Side-chain swaps in a minibinder against a Bacteroidota alpha/beta hydrolase

The target was an alpha/beta hydrolase from Bacteroidota.

Target sequence: MAVIIFSHGKESTPNSTKIAYLSQIAQGFNFKTISIDYTHCVAVNERVRLLRDIVRNYESEPIILVGSSMGGYVSTVIACERSVNGLFLMAPAFYLANYDQQEFFPKNPNIEIVHGWQDEVVPYQNSIKFGNLTLAKLHLIDDNHRLSNSYDFLSQIFKNFLRKIADEHNV

Starting binder sequence: QTPTPEERERAIEVIVYVKDPETGETRIETFLAVYNEDAEEDTATYFPADGSPPQTYTPDEFAEYLESLR

Structure prediction before any mutation:
Amino acid sequence: MAVIIFSHGKESTPNSTKIAYLSQIAQGFNFKTISIDYTHCVAVNERVRLLRDIVRNYESEPIILVGSSMGGYVSTVIACERSVNGLFLMAPAFYLANYDQQEFFPKNPNIEIVHGWQDEVVPYQNSIKFGNLTLAKLHLIDDNHRLSNSYDFLSQIFKNFLRKIADEHNV
Amino acid sequence: QTPTPEERERAIEVIVYVKDPETGETRIETFLAVYNEDAEEDTATYFPADGSPPQTYTPDEFAEYLESLR
Repeated sequence: MAVIIFSHGKESTPNSTKIAYLSQIAQGFNFKTISIDYTHCVAVNERVRLLRDIVRNYESEPIILVGSSMGGYVSTVIACERSVNGLFLMAPAFYLANYDQQEFFPKNPNIEIVHGWQDEVVPYQNSIKFGNLTLAKLHLIDDNHRLSNSYDFLSQIFKNFLRKIADEHNV
Repeated sequence: QTPTPEERERAIEVIVYVKDPETGETRIETFLAVYNEDAEEDTATYFPADGSPPQTYTPDEFAEYLESLR
């Protein structure tokens, strides 16, 4: 059984509308879902350490990491340290000056990014750079940082991503 | 123009969702993007799915192109 681990953004919650929507889709594939509560982790490096500790509990299971904004950064740092089966990133906080890791070489092939090109919080160009360097599949939507007008597209993109991984693992 | 078989093996999909400001309808433009390993700058060559001529962009140049589609 695959485990999907959601990592919310800096000022979001583990039960955000976006995470709840995507979690419901994942449960339709019979995937176990975990939404980590990072609201008490002030520093981004604390969030990385928390995710690292949690993923250690699932070393014999297929793991899919799903991250939004800061949670996208956190998920990708972990994907660079160990093999995961998928990485799904929403407006990931890459290449920002206050983040320690500035280079990413994730070890898995199933990497998809969704970014709004009107994003005023995280430049979408950072996701173009990341995609070009990691061979990620890149979805650029005419939307803001939260992708708040694109849940239908986000839902379809996520379903297709999970279907591809399910087919690869005969799930 | 389409990428060679070798280029397709290392190409990534870039899918752009453009909303028409007048009708609200969404159109999708798809590219295969090939990263240029030997470039002095971070560039990629984007091959439109409709067979239009490919273009090579830095990330900033591609962002400017996306703005022109609005």

Every structure and binding outcome here was predicted by computation, and none was measured.

The first design swapped the binder's Tyr35 to Lys, Pro59 to Ala and Leu66 to Ala. Tyr35 had rested on the target's Asn132, Pro59 had grazed its Gln125, and Leu66 had packed against its Tyr124. The predicted effect on binding, judged against the starting binder, was a reduction. Lys35 only brushed Asn132 and Leu133, Ala59 settled against Ile128 and Lys129, and Ala66 met Trp117 instead of Tyr124. Giving up bulky packing side chains may have outweighed the new contacts. The swaps were dropped.

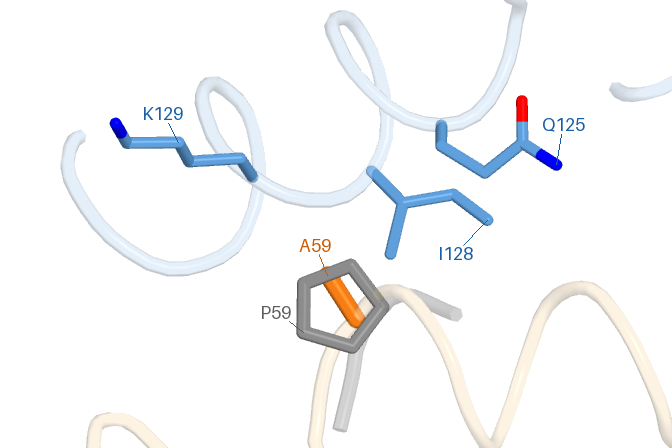
Pro59 to Ala near the target's Gln125, Ile128 and Lys129, with the old side chain gray, the new one orange and target residues blue. These views use one predicted model apiece and draw its polar contacts as dashes; a bond that most other predictions lack is treated as absent in the text.

Next came Val18 to Trp, Asp60 to Ser and Arg70 to Gln. Val18, on the binder's first strand, had grazed the target's Trp117, Asp60 had grazed Gln125, and the terminal Arg70 had lain against Trp117. This was likely a better binder than the starting one, by prediction. Trp18 packed on Trp117, Gln70 hydrogen-bonded to Asp142, and Ser60 made no lasting contact. The added aromatic surface and hydrogen bond may have offset losses elsewhere, including the binder's Glu13 salt bridge to the target's Lys137. All three swaps were carried forward.

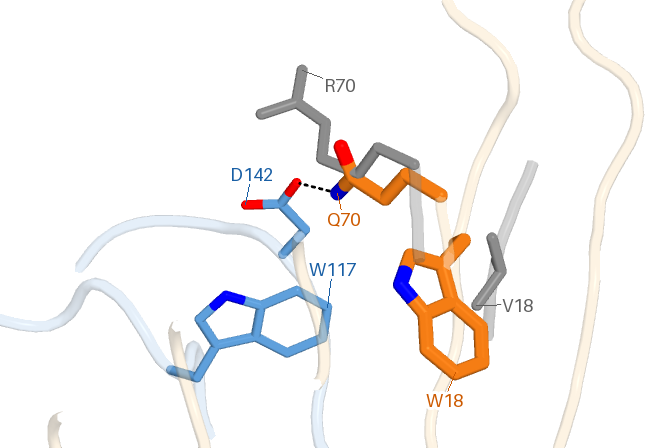
Arg70 to Gln and Val18 to Trp near the target's Trp117 and Asp142, with the old binder overlaid on the new pose.

Lys19 to Tyr was tried with Pro59 to His. Lys19 had formed a salt bridge with the target's Asp152 and leaned on Phe153, while Pro59, in the binder's second helix, had sat against Tyr124 and Gln125. The variant was predicted to bind about as tightly as the best design so far. Tyr19 lost hold of the target, whereas His59 kept the proline's contacts and added Pro123. Loss and gain may have cancelled, and neither swap was kept.

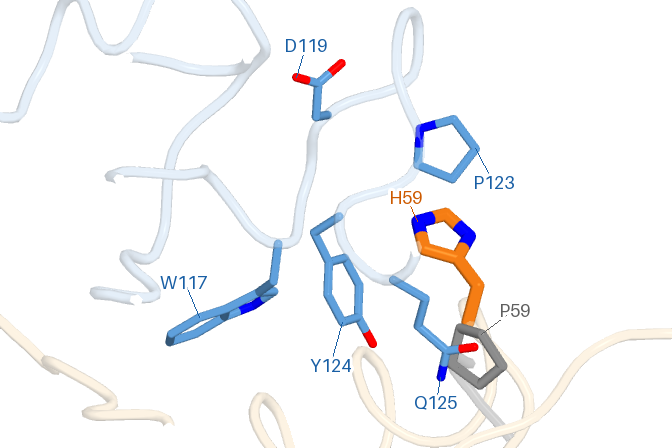
Pro59 to His beside the target's Pro123, Tyr124 and Gln125.

The following design changed Val14 to Ile and Tyr17 to Phe, both on the first strand. Val14 had packed on the target's Leu138 and Leu140. Tyr17 had hydrogen-bonded to His139 and lain against it, Ile141, Phe153 and Ile157. The swaps seemed to leave predicted affinity far lower. Phe17 preserved the packing but lacked the hydroxyl for the His139 bond, and Ile14 additionally reached Ile128. Crowding at position 14 was one possibility, but such modest changes did not clearly explain so large a drop. Both were discarded.

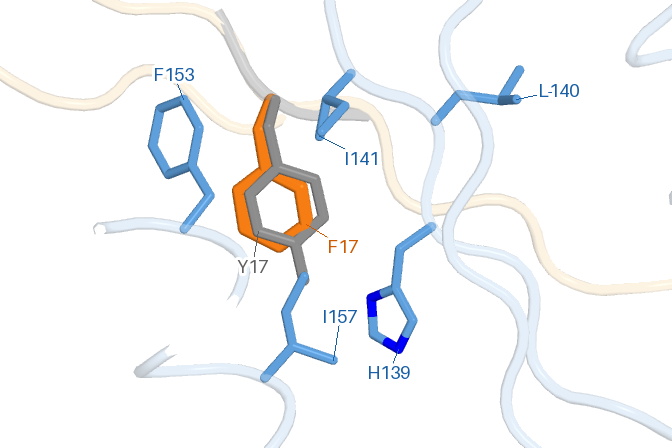
Tyr17 to Phe among the target's His139, Leu140, Ile141, Phe153 and Ile157.

Another design combined Ala33 to Met, Asp42 to Ala and Leu66 to Ala. Ala33 and Asp42 had only skimmed the target's Asn132 and Gln125, respectively, while Leu66 now packed on Trp117. Against the best design so far, the computed effect on binding was a large reduction. Met33 and Ala42 made only glancing contacts, Ala66 made no stable one, and the binder's Glu67 lost its hydrogen bond to the target's Gln118. Alanine probably could not fill the leucine's hydrophobic space. Nothing was retained.

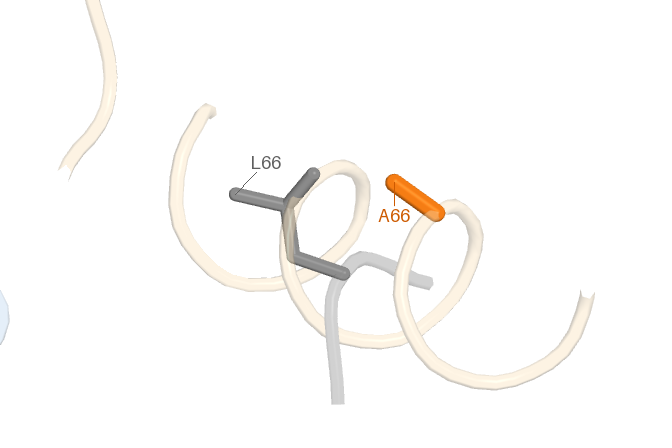
Leu66 to Ala, with the old binder overlaid on the new pose and no target residue near enough to draw.

Asp42 to Lys, Phe62 to Met and Leu66 to Met followed. Asp42, in a loop, had brushed the target's Gln125, and the helix residues Phe62 and Leu66 had packed on Tyr124 and Trp117, respectively. The model rated this a likely poorer binder than the best design so far. Lys42 made no steady contact and Met62 only grazed Tyr124. Met66 reached Trp117 and Leu140, but the binder's Trp18 came off Trp117. Flexible methionines may have fitted less snugly than the residues they replaced. The set was dropped.

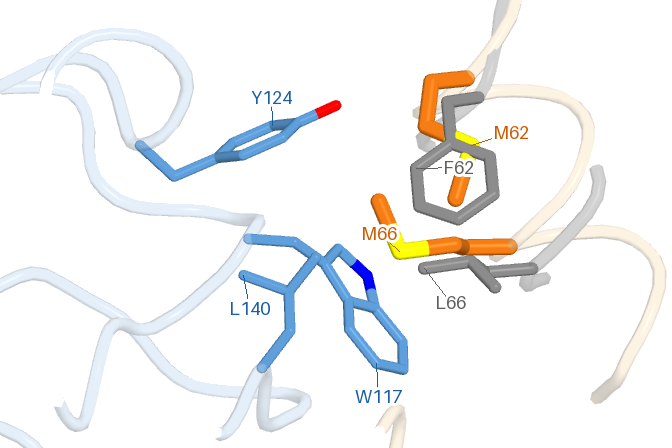
Leu66 to Met and Phe62 to Met near the target's Trp117, Tyr124 and Leu140.

The next swaps were Tyr46 to Gln, Leu66 to Phe and Glu67 to Tyr. Tyr46, on the binder's third strand, had rested on the target's Ile128, Leu66 on Trp117, and Glu67 had hydrogen-bonded to Gln118. This variant was expected to bind far less tightly than the best design so far. Gln46 left the interface, Phe66 stayed on Trp117, and Tyr67 merely brushed it. Replacing an aromatic ring with a polar amide beside the hydrophobic Ile128 plausibly contributed. None was carried forward.

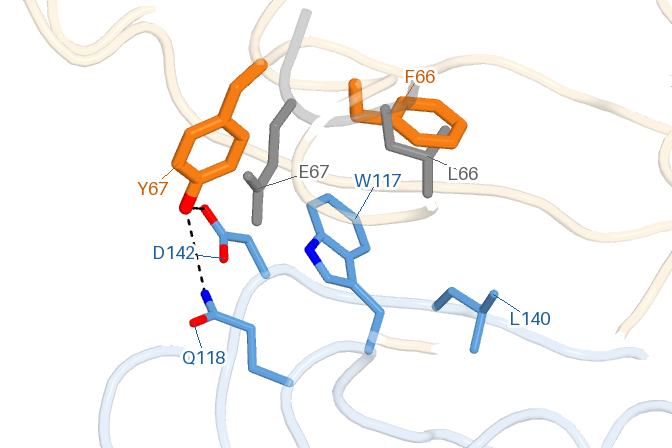
Glu67 to Tyr and Leu66 to Phe near the target's Trp117, Gln118, Leu140 and Asp142.

Val16 to Lys was then combined with Asp42 to Glu and Pro59 to Phe. Val16 had packed on the target's Trp117, Asp42 had skimmed Gln125, and Pro59 had met both Tyr124 and Gln125. Modelled affinity appeared to end up far lower. Glu42 gained a salt bridge to Lys129, but Phe59 lost Tyr124, keeping only Gln125. Lys16 still lay on Trp117, and bringing a charge into this hydrophobic patch may have been costly. The swaps were set aside.

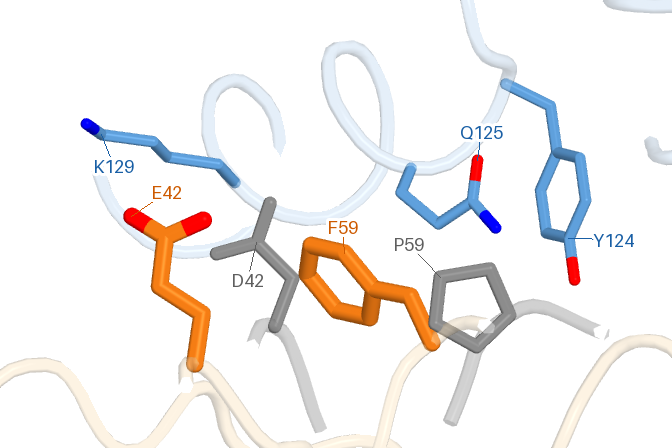
Pro59 to Phe and Asp42 to Glu near the target's Tyr124, Gln125 and Lys129.

A further design took Ala11 to Asn, Phe62 to Ile and Glu67 to Val. Ala11 had grazed the target's Leu135, Phe62 had packed on Tyr124, and Glu67 had bonded to Gln118. The predicted effect on binding, relative to the best design so far, was a large reduction. The binder could not be placed reliably, so no contacts explained the result. Isoleucine and valine are beta-branched and may have unsettled the second helix. The design was discarded.

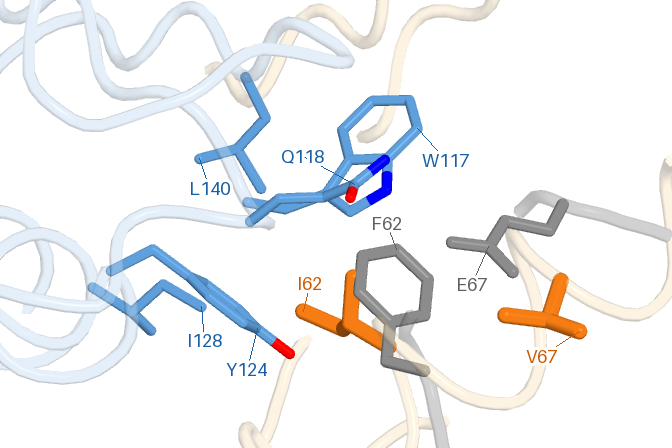
Phe62 to Ile and Glu67 to Val, drawn with the target's Trp117, Gln118, Tyr124 and Ile128.

Glu9 to Asp, Tyr17 to Lys and Glu67 to Lys came next. Glu9 had brushed the target's Leu135, Tyr17 had occupied the patch around His139 and Phe153, and Glu67 had bonded to Gln118. This binder was predicted to be roughly on par with the best design so far. Asp9 and Lys67 made no lasting contact. Lys17 gave up the His139 hydrogen bond but lay on Phe153 and made backbone bonds with Leu140 and Asp142. Backbone pairing thus seemed more important here than the hydroxyl, whose loss alone was unlikely to explain the earlier Phe17 result. The swaps were not kept.

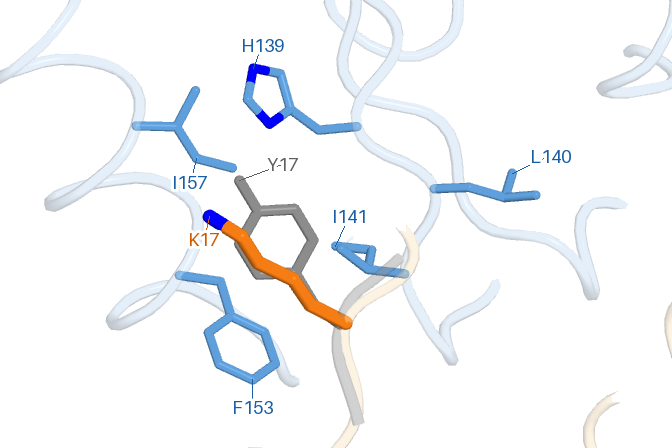
Tyr17 to Lys among the target's His139, Leu140, Ile141, Phe153 and Ile157.

Ala11 to Ser was paired with Gln70 to Arg, the starting residue. Ala11 had skimmed the target's Leu135, and Gln70 had hydrogen-bonded to Asp142. The variant was computed to bind more tightly than the best design so far. Ser11 still only skimmed Leu135, while Arg70 packed against Gln118 and formed a salt bridge with Asp142. The binder's Glu13 also regained its salt bridge to Lys137. Better charge pairing was a plausible reason, though neither swap was tested alone. Both were carried forward.

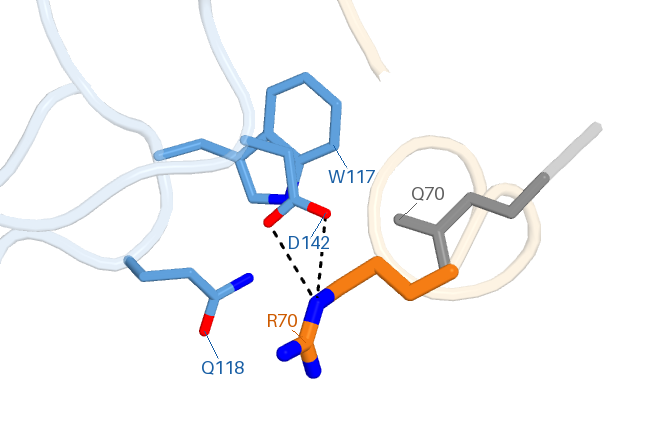
Gln70 to Arg near the target's Trp117, Gln118 and Asp142, with the old binder overlaid on the new pose.

At the binder's C-terminal end, the next design swapped Leu66 to Phe, Leu69 to Phe and Arg70 to His. Leu66 had packed on the target's Trp117 and Tyr124, Leu69 had grazed Trp117, and Arg70 had paired with Asp142. These changes appeared to lower predicted affinity. The pose shifted, none of the new side chains held a steady contact, and Glu13 lost its salt bridge. The rings may have been too bulky to seat together, and histidine lacks arginine's reach and dependable charge. All were dropped.

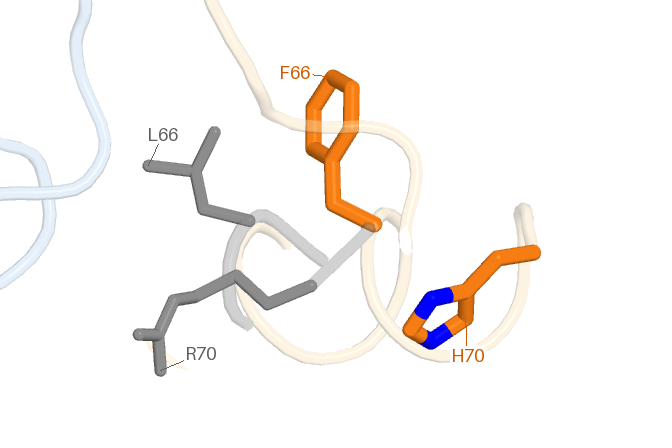
Arg70 to His and Leu66 to Phe, with the old binder overlaid on the new pose and no target residue within drawing range.

Ser11 to Ala, Glu13 to Arg and Glu67 to Arg were tried together. Ser11 had brushed the target's Leu135, Glu13 had packed and formed a salt bridge with Lys137, and Glu67 had bonded to Gln118. Judged against the best design so far, the modelled effect on binding was a reduction. Ala11 touched the target only lightly, Arg67 had no stable partner, and Arg13 kept just its backbone bond to Leu138. A positive charge facing Lys137 was probably unfavorable. The swaps were not retained.

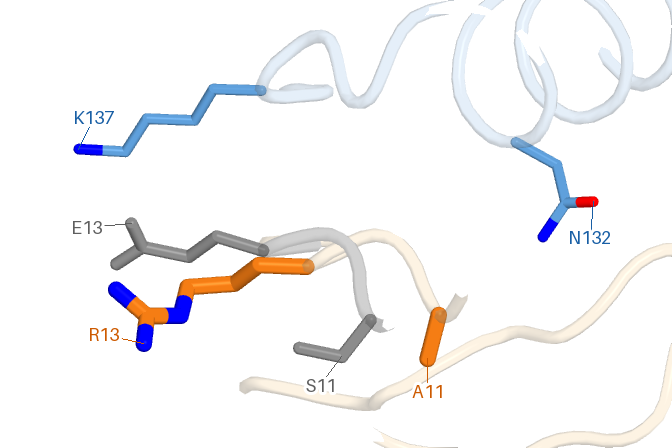
Glu13 to Arg and Ser11 to Ala near the target's Asn132 and Lys137.

Ile12 to Asn, Trp18 to Val and Glu29 to Arg made up the next design. Ile12 had packed on the target's Gly131, Asn132 and Leu135, Trp18 had lain on Trp117, and Glu29 had made no steady contact. The prediction was a likely better binder than the best design so far. Asn12 hydrogen-bonded to Asn132 and to the backbone of Gly131 and Ala136, and the binder's Tyr46 also bonded to Asn132. Val18 still met Trp117, and Arg29 stayed out of the interface. The amide probably satisfied polar groups that isoleucine could only cover, though its contribution was not isolated. All three swaps were carried forward.

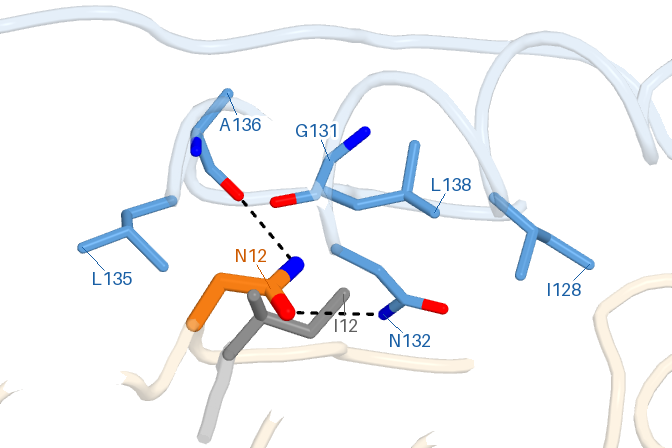
Ile12 to Asn among the target's Gly131, Asn132, Leu135 and Ala136.

Ser11 to Tyr was then tried with Ala63 to Asp. Ser11 had grazed the target's Leu135, and Ala63 had sat against Tyr124 and Gln125, with a backbone hydrogen bond to Tyr124. This variant was predicted to bind far less tightly than the best design so far. Tyr11 added no real contact. Asp63 gained a hydrogen bond to Tyr124 but lost the packing, and the binder's Asn12 lost its bond to Gly131. Position 63 may have been too close-fitting for a larger, charged group. Neither swap was kept.

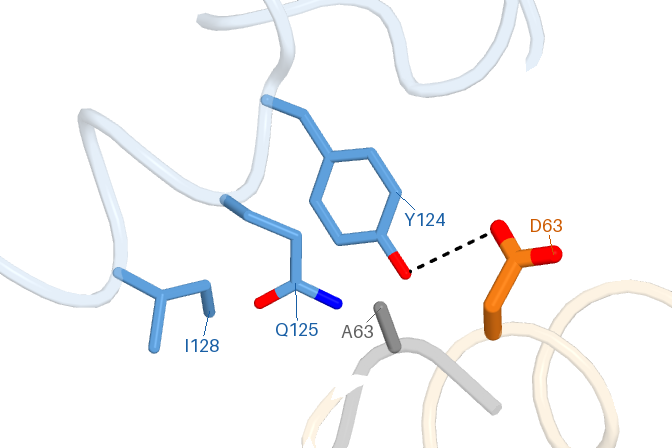
Ala63 to Asp beside the target's Tyr124, Gln125 and Ile128.

Three hydrophobic residues were enlarged next: Val14 to Ile, Ala63 to Leu and Leu66 to Phe. Val14 had packed on the target's Leu138, Ala63 on Tyr124 and Gln125, and Leu66 on Trp117. The swaps seemed to leave computed affinity lower. Ile14 and Phe66 gained no new partners. Leu63 still met Tyr124 but lost Gln125 and the backbone bond, and the binder's Glu67 no longer bonded to Tyr124. Extra bulk may have held the helix off the target. The design was set aside.

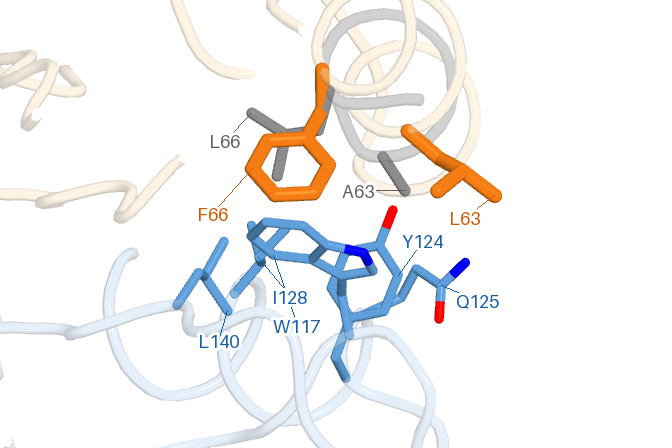
Ala63 to Leu and Leu66 to Phe near the target's Trp117, Tyr124, Gln125 and Ile128.

Glu13 to Met, Val14 to Phe and Arg70 to Asn were also combined. Glu13 had paired with the target's Lys137, Val14 had packed on Leu138, and Arg70 now rested on Trp117. The predicted effect on binding, against the best design so far, was a large reduction. Met13 touched Lys137 but could form no salt bridge, Phe14 extended to Ile128, and Asn70 lost contact. The binder's Asn12 also lost its bond to Asn132. The missing charge and crowding at position 14 may both have contributed. These swaps were dropped.

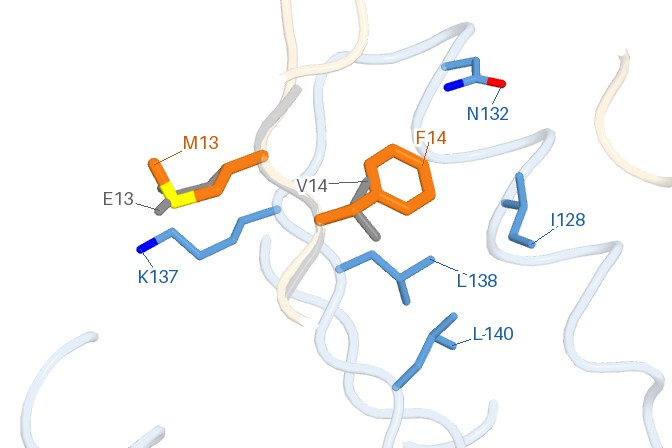
Glu13 to Met and Val14 to Phe near the target's Ile128, Lys137, Leu138 and Leu140.

The best design overall was the one that introduced Asn12. It had a confidently modelled interface and was predicted to bind far better than the start. Its net changes were Ala11 to Ser, Ile12 to Asn, Glu29 to Arg and Asp60 to Ser, since positions 18 and 70 had reverted.

Final binder sequence: QTPTPEERERSNEVIVYVKDPETGETRIRTFLAVYNEDAEEDTATYFPADGSPPQTYTPSEFAEYLESLR

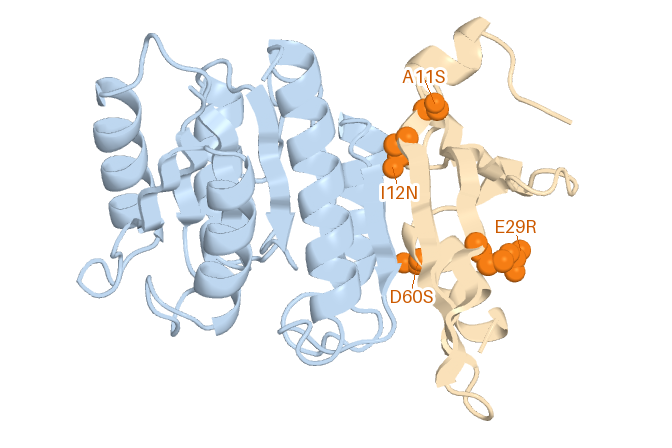
The whole final complex, with the target pale blue, the binder pale orange and side chains that differ from the start as orange spheres.

For this target, the predictions favored a binder strand whose backbone at positions 13, 15 and 17 paired with the target's Leu138 and Leu140. Along it they favored a small amide at 12 for Gly131, Asn132 and Ala136, an acid at 13 opposite Lys137, and compact valines at 14 against Leu138 and at 16 against Trp117. Position 17 held tyrosine against His139 and Phe153, although a design with lysine there was predicted to do about as well. Tyrosines at 35 and 46 met Asn132, and Asp42 paired with Lys129.

On the binder's second helix, the predictions favored Phe62 against the target's Ile128, a small Ala63 against Tyr124, and Leu66 against Trp117, followed by a long Arg70 able to reach Trp117 or Asp142. They disfavored designs with extra bulk at 14 or 63, a charge at 16, loss of the acid at 13, or any of the replacements tried at 62 and 66. Because swaps always came in groups, these preferences remained inferences about individual positions.